# Mutations in an antibody Fv directed at flavohemoprotein

The target is the globin domain of Bacillus subtilis flavohemoprotein.

Target sequence: MLDNKTIEIIKSTVPVLQQHGETITGRFYDRMFQDHPELLNIFNQTNQKKKTQRTALANAVIAAAANIDQLGNIIPVVKQIGHKHRSIGIKPEHYPIVGKYLLIAIKDVLGDAATPDIMQAWEKAYGVIADAFIGIEK

Starting Fv, with heavy (HC) and light (LC) chains each numbered sequentially: VH: QVQLVQSGAEVKKPGASVKVSCKAFGYTFTKYFIHWVRQAPGQGLEWVGWIYLITGETKYAQKFQGRVTMTRDTSISTAYMELSRLRSDDTAVYYCARAGFEEAILALDVWGQGTMVTVSS VL: DIQMTQSPSSVSASVGDRVTIACRASQDVRNFLNWYQQRPGKAPQLLIYAADTLQSGVPSRFSGSGSGTDFTLTINSLQPEDFATYYCQQNRKGPITFGGGTKLEIK

Predicted starting complex, target first:
């Protein structure tokens, strides 16, 4: 369970991340695939699906974060997205890797404003969201 | 209307401290940083530091470390900057300015009117 | 720290002129570059953020360009109210740093 201060930080920072969603997804995927080329095959199943799937995961995490204080309202949608990702080969062990590079991309978008408190809040929120994608029952 | 209103001019002796206030109107105070920027007479702009208003986290320019403290009182939408062990070269106008995550992202889009602090013996 | 160097330090120009002001960062700041206008005796006002985006209410005769380390503020067809001091500022890496300013004076 996230504390109220963490929720407030996440909700206040979501607008800038939504506004820069293409930058976040681009930087996230570029760095992740540079370090983990084995993930290309999972995210590159077809040309059309590749583009949609790359954008969908990062955007789904940001959308879940926008509703972090009301996860009960979006859990069915998050579970559906998690099931879809598993059907194309995304596994639980991939979510920590995804999280690392998503947080780096968030830090890039925030510049000097990527304070330790803000980045810690996003790390915690990602953990909760990733658990919803993976475990559902947790 | 969005605005920042600062406390009035101060005259201090060397070695004293000064505390400048910055009260916010017309917006959700805690969604923002408050930056403090000073300008000595006839000089350019110099960043002093910022405070993140949700957490109270601060960052100060190195030259002010150990002499500056930035705080806030969220119940009255007010940020403060206290500068101690004042010297004559601390004479400046001190501005507060906000930075946020929405329009004009992270730029200083609203400034207070400035507070003249004069340090003289 | 990232040093911001503005040039020229002052410029004299006439109403109707086109003026450019340069700002150079000592390290890559991507598009984390903002421009401020300060009229005498007044607080600075935000003019341009993210290198090239005009703040709401700023006339279209102002424009910003550049990325990385080299940036330019351009004022087309100067007006009497544009005679002020202009500062660039980076917000990519702390500490936040300003350029030394460019004073634009009437000829």
């Amino acid at each position: 369970m996230l504390d109220n201060k963490t929720i407030e930080i996440i909700k206040s920072t979501v607008p800038v991340l939504q506004q820069h969603g293409e930058t976040i997804t681009g930087r996230f995927y570029d760095r992740m695939f540079q370090d983990h080329p084995e993930l290309l095959n999972i995210f590159n199943q077809t040309n059309q699906k590749k583009k949609t799937q790359r954008t969908a995961l990062a955007n789904a995490v940001i959308a879940a974060a926008a509703n972090i204080d009301q996860l009960g309202n979006i859990i069915p949608v998050v579970k559906q997205i998690g099931h879809k990702h598993r059907s194309i080969g995304i596994k639980p062990e991939h979510y920590p890797i995804v999280g690392k590079y998503l947080l780096i991309a968030i830090k890039d978008v925030l510049g000097d404003a990527a304070t330790p408190d803000i980045m810690q809040a996003w790390e915690k929120a990602y953990g909760v969201i990733a658990d919803a994608f993976i475990g559902i029952e947790k | 209307q969005v605005q920042l209103v600062q406390s009035g001019a101060e005259v201090k002796k060397p070695g004293a401290s000064v505390k400048v206030s910055c009260k916010a109107f017309g917006y959700t105070f805690t969604k923002y940083f408050i930056h403090w920027v000073r300008q000595a007479p006839g000089q350019g702009l110099e960043w002093v530091g910022w405070i993140y208003l949700i957490t109270g986290e601060t960052k100060y320019a190195q030259k002010f470390q150990g002499r500056v403290t930035m705080t806030r009182d969220t119940s009255i939408s007010t940020a403060y900057m206290e500068l101690s062990r004042l010297r004559s070269d601390d004479t400046a106008v001190y501005y507060c300015a906000r930075a946020g995550f929405e329009e004009a992202i992270l730029a200083l889009d609203v400034w207070g009117q400035g507070t003249m602090v004069t340090v003289s013996s | 720290d990232i040093q911001m160097t503005q040039s020229p330090s002052s410029v004299s120009a006439s109403v109707g002129d086109r003026v450019t002001i340069a700002c150079r960062a000592s390290q890559d700041v991507r598009n984390f570059l903002n421009w401020y206008q300060q009229r005498p005796g007044k607080a600075p006002q935000l003019l341009i953020y993210a290198a090239d985006t005009l703040q709401s209410g700023v006339p279209s005769r102002f424009s910003g360009s550049g990325s990385g380390t080299d940036f330019t503020l351009t004022i087309n067809s100067l007006q009497p109210e544009d005679f002020a001091t202009y500062y660039c500022q980076q917000n990519r890496k702390g500490p936040i740093t300003f350029g030394g300013g460019t004073k634009l004076e009437i000829k």

All structures and changes in binding described here are predictions, and none has been measured.

## The heavy-chain loops

The first mutant changes I to L at HC position 54, in CDR-H2, and ranks level with the starting design, which remains the reference. Leucine still rests against target E8 and I9 but leaves K5. Hydrogen bonds elsewhere to target E8, D117 and V16 also disappear, at no evident cost.

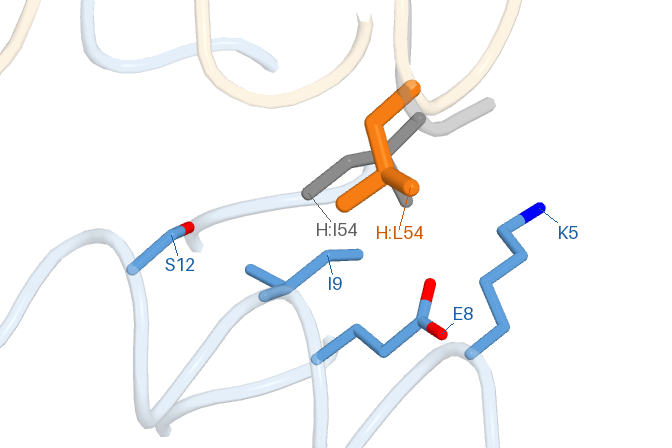
I to L at HC position 54 beside target K5, E8, I9 and S12, with the old side chain gray, the new one orange and target residues blue. Only one of the repeated predictions is pictured each time, with dashes for its possible hydrogen bonds; the description keeps to bonds found in a majority of the models.

With I to H at HC position 105, in CDR-H3, computed binding is essentially unchanged, and isoleucine stays. Histidine keeps the contact with target V16 and trades Q19 for a hydrogen bond to the V109 backbone, while HC F101 loses its backbone bond to V16. These changes may offset one another.

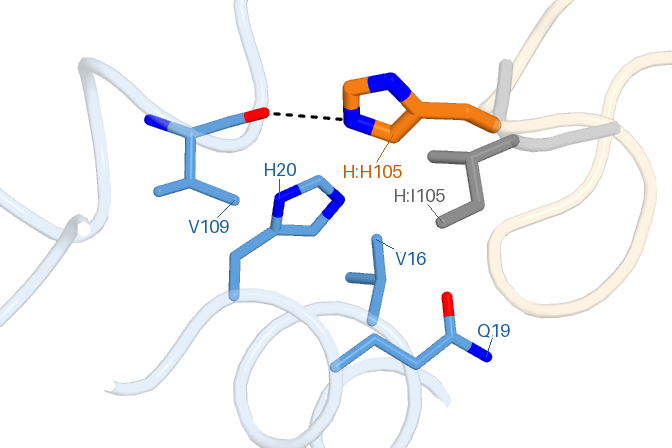
I to H at HC position 105, with target V16, Q19, H20 and V109.

Changing F to V at HC position 33, in CDR-H1, gives a far poorer predicted binder and is discarded. The phenylalanine lies against target A113, T115 and I118, whereas the mutant cannot be placed reliably. Valine is probably too short to cover this largely nonpolar patch.

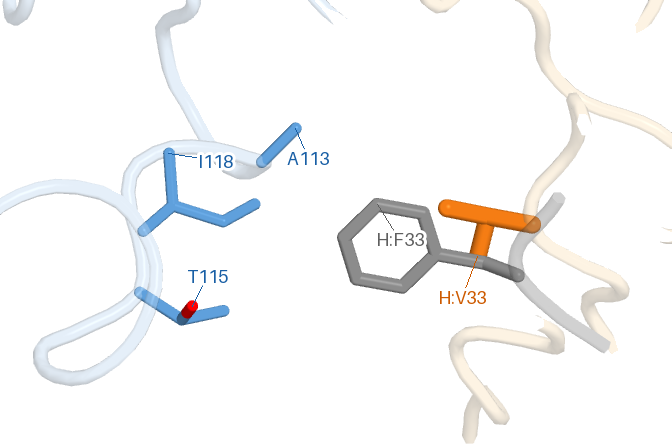
F to V at HC position 33, with target A113, T115 and I118.

On mutation of I to Y at HC position 105, the modelled interface improves, and this mutant becomes the reference. Where isoleucine touches target V16 and Q19, tyrosine meets V16, H20 and V109 and hydrogen-bonds to the V109 backbone. Histidine makes that bond without benefit, so the larger ring's reach is the likelier explanation in this setting.

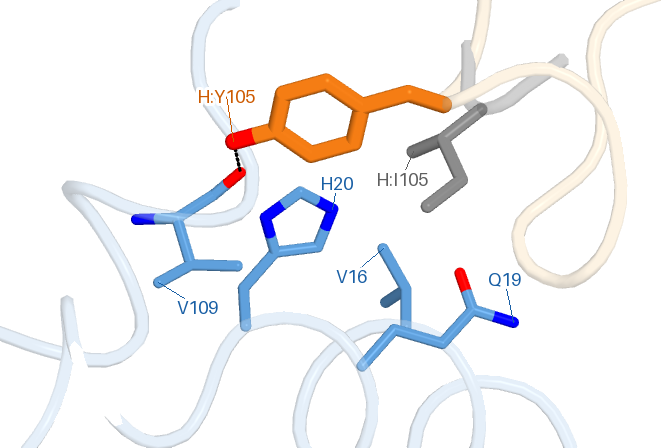
I to Y at HC position 105, with target V16, Q19, H20 and V109.

The next mutant combines HC mutations E to I at position 57, F to I at position 101 and L to I at position 106. It ranks far lower and is dropped. In the reference, HC E57 hydrogen-bonds to target T115, HC F101 sits among target S12, T13, V16, L110 and I118, and HC L106 touches target L110 and A113. Losing the aromatic ring is a plausible cause, but the new pose is uncertain and no mutation is isolated.

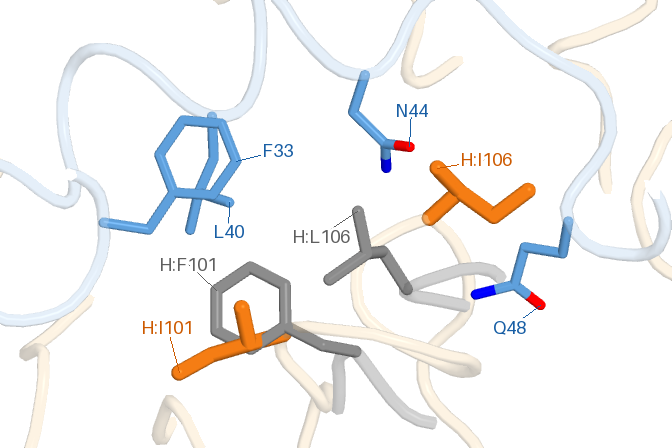
F to I at HC position 101 and L to I at HC position 106, with the old binder overlaid on the new pose near target F33, L40, N44 and Q48.

Mutating W to N at HC position 50, in CDR-H2, leaves computed binding about the same and is not kept. Tryptophan hydrogen-bonds to target D112 and leans on T115, while asparagine only grazes D112. New bonds from HC E57 and HC K59 to the target backbone may compensate.

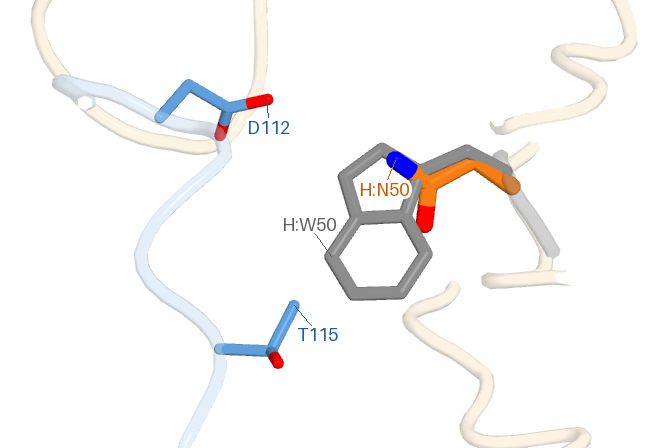
W to N at HC position 50, with target D112 and T115.

## In and around the target's G111–A113 loop

With N to D at LC position 31, in CDR-L1, computed binding goes up slightly, and the mutation is carried forward. Neither residue has a steady target contact. HC E57 gains a hydrogen bond to the target D117 backbone, but no local contact explains the result.

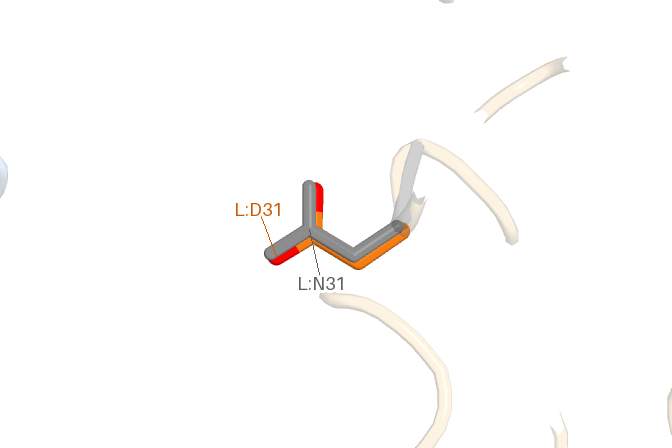
N to D at LC position 31, with no target residue near enough to draw.

When Y to I at HC position 52, L to W at HC position 106 and F to S at LC position 32 are combined, the modelled interface deteriorates sharply, so the reference stands. HC Y52 normally touches target I118, HC L106 meets target L110 and A113, and LC F32 covers target V109 to G111. No dependable pose emerges for the mutant. Lost aromatic packing or crowding by tryptophan could each be responsible.

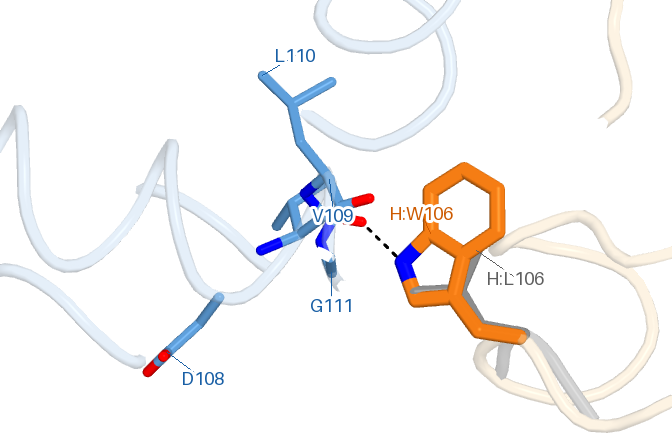
L to W at HC position 106, with the old binder overlaid on the new pose beside target D108, V109, L110 and G111.

Alone, L to M at HC position 106 makes little difference to the ranking and is not adopted. Flexible and similarly hydrophobic, methionine preserves the packing against target L110 and A113. Nearby, HC F101 gains target A113 and LC F32 loses target V109.

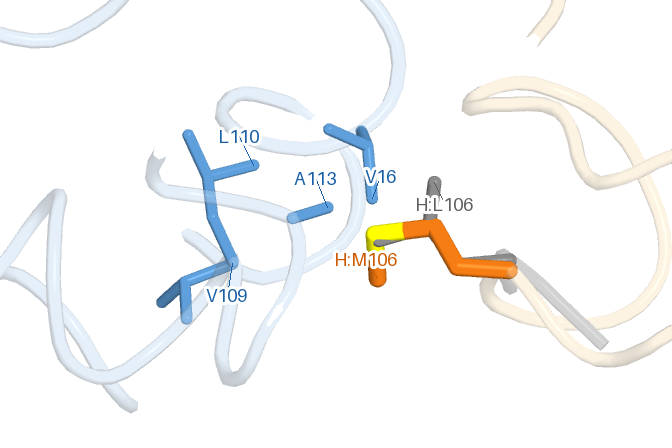
L to M at HC position 106, with target V16, V109, L110 and A113.

An LC mutant with T to K at position 53, Q to H at position 55 and I to V at position 96 ranks alongside the reference and does not replace it. The first two sites, in CDR-L2, have no lasting target contact before or after. In CDR-L3, the shorter valine only brushes target D112, against which isoleucine packs. Some packing elsewhere, on target S12, V109 and L110, also lapses.

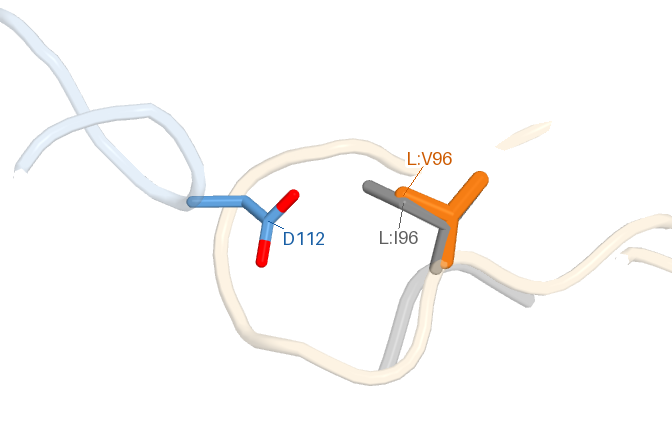
I to V at LC position 96, with target D112.

Combining A to L at HC position 99 with Q to H at LC position 55 and I to V at LC position 96 yields a slightly better predicted binder, and all three enter the reference. HC L99 just reaches target A113, which alanine does not steadily touch, and the LC sites behave as before. CDR-H3 contacts shift: HC F101 gains target A113, HC L106 exchanges A113 for V16, and HC Y105 gains target Q19 but loses its bond to V109. The added leucine may drive this repacking, although it is never tested alone.

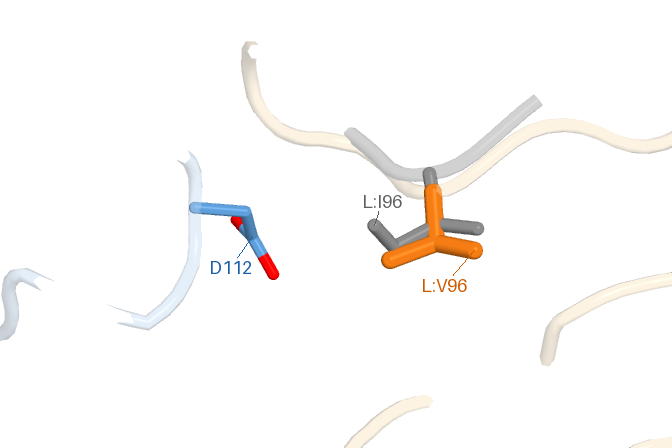
I to V at LC position 96 in the mutant carrying HC L99, with target D112.

Computed binding holds steady after K to R at HC position 59, in CDR-H2, so lysine is retained. Both residues form a salt bridge with target D112, suggesting that either positive side chain suits this site.

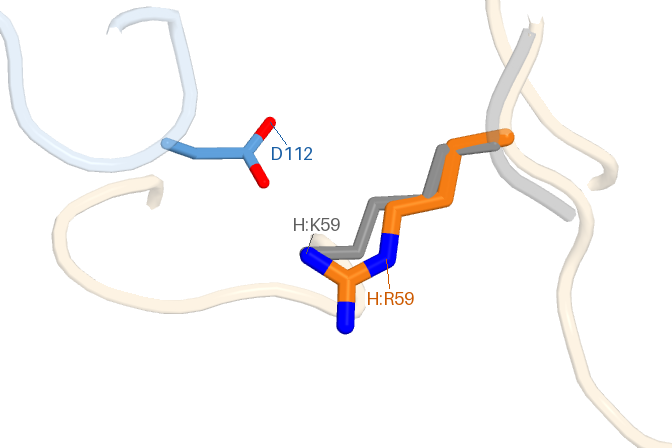
K to R at HC position 59, with target D112.

## The target helices facing CDR-H2 and CDR-H3

Together, Y to Q at HC position 52, E to H at HC position 57 and N to R at LC position 91 give a comparable predicted binder, leaving the reference unchanged. Glutamine swaps tyrosine's packing on target I9 and I118 for a hydrogen bond to T115. Histidine removes a negative charge near target D117 but forfeits hydrogen bonds to T115 and the D117 backbone. Arginine keeps the backbone bond to target D112 and adds bonds to the V109 and L110 backbone, while HC F101 loses some contacts. Gains and losses appear to balance.

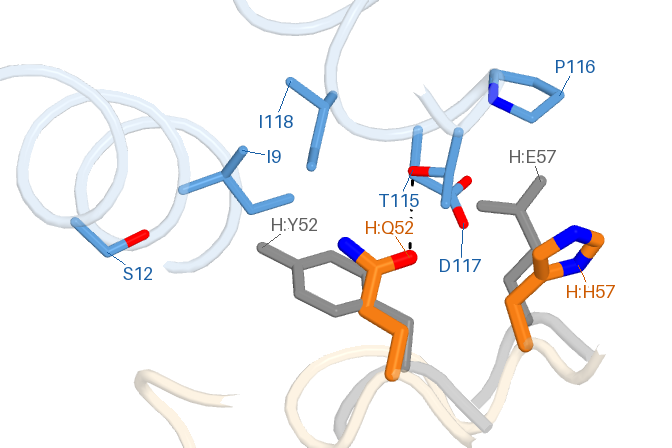
E to H at HC position 57 and Y to Q at HC position 52, with target I9, S12 and T115 to I118.

With HC mutations T to N at position 55, E to F at position 102 and Y to E at position 105, computed binding goes down steeply, and none is kept. In the reference, HC T55 hydrogen-bonds to target D117, HC E102 rests on target P15, and HC Y105 covers target V16, Q19 and H20. A charge beside nonpolar V16 could be unfavorable, but the mutant's placement is too uncertain to identify a cause.

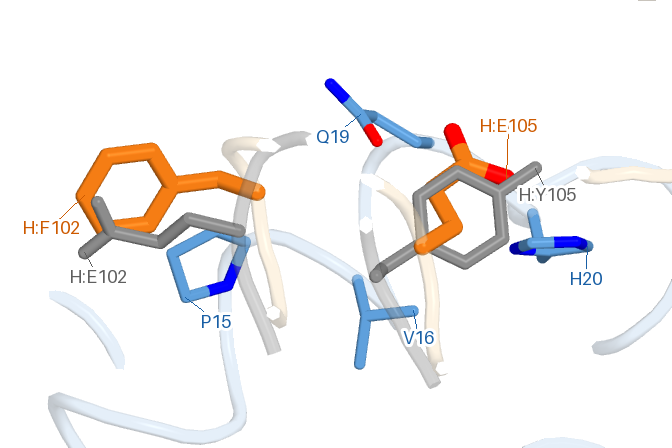
Y to E at HC position 105 and E to F at HC position 102, with target P15, V16, Q19 and H20.

The single mutation Y to V at HC position 105 ranks about the same, and tyrosine remains. Valine gives up the ring's contacts, but neighboring HC A104 now packs against target V16 and Q19. The loop can apparently compensate, so tyrosine's earlier advantage may depend on its surroundings.

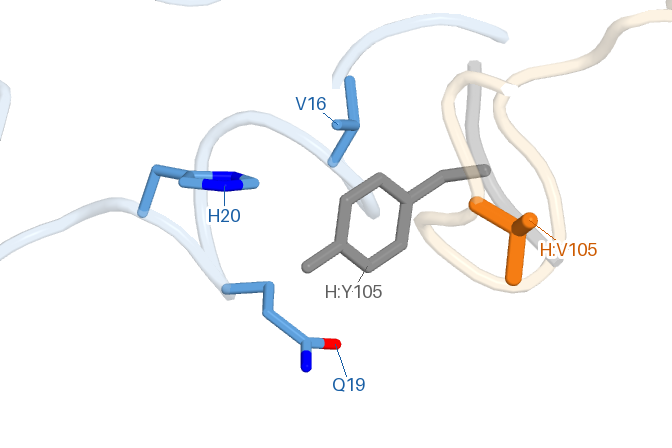
Y to V at HC position 105, with target V16, Q19 and H20.

An HC mutant with Y to F at position 52, E to L at position 57 and F to V at position 101 ranks far lower and is set aside. It has no trustworthy pose. Leucine cannot reproduce glutamate's side-chain hydrogen bonds, and valine is unlikely to span target V16, L110 and I118 as phenylalanine does. Both mutants that replace HC F101 also make HC position 57 hydrophobic, so these effects cannot be separated.

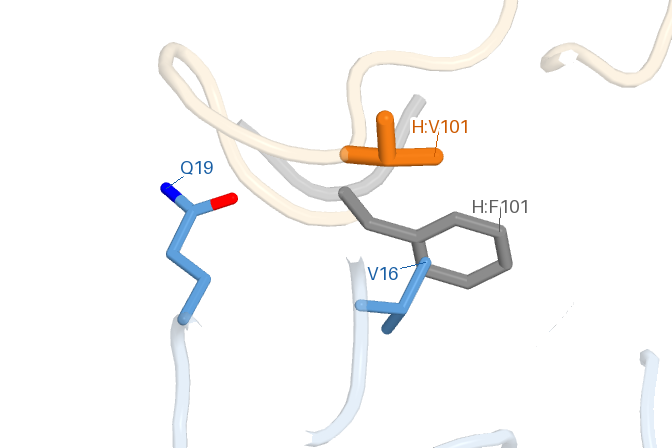
F to V at HC position 101, with the old binder overlaid on the new pose near target V16 and Q19.

## The interface as a whole

The best design carries HC L99 and Y105 with LC D31, H55 and V96. It ranks far higher than the starting Fv, and its interface is predicted with confidence.

Final sequence: VH: QVQLVQSGAEVKKPGASVKVSCKAFGYTFTKYFIHWVRQAPGQGLEWVGWIYLITGETKYAQKFQGRVTMTRDTSISTAYMELSRLRSDDTAVYYCARLGFEEAYLALDVWGQGTMVTVSS VL: DIQMTQSPSSVSASVGDRVTIACRASQDVRDFLNWYQQRPGKAPQLLIYAADTLHSGVPSRFSGSGSGTDFTLTINSLQPEDFATYYCQQNRKGPVTFGGGTKLEIK

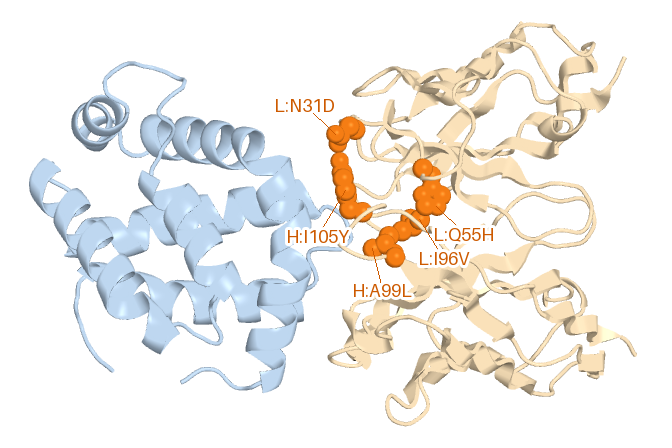
The final complex, with the target pale blue, the binder pale orange and side chains that differ from the start as orange spheres.

The predictions favor aromatic coverage of the target's nonpolar surface around V16, L110, A113 and I118. The evidence is clearest for phenylalanine at HC position 33, while HC F101 and LC F32 are supported only by their contacts and by combined mutants. HC position 106 accepts leucine or methionine. HC position 105 favors tyrosine over isoleucine, although valine does about as well in the final design.

Around this core, the modelled interface holds target D112 through the CDR-L3 backbone and a lysine or arginine at HC position 59, while polar residues at HC positions 55 and 57 engage target T115 and D117. HC positions 50 and 54 tolerate the substitutions tried. The predictions argue against shrinking HC F33 and, less specifically, against replacing a contacting aromatic residue together with other interface residues, unless new contacts make up for the loss.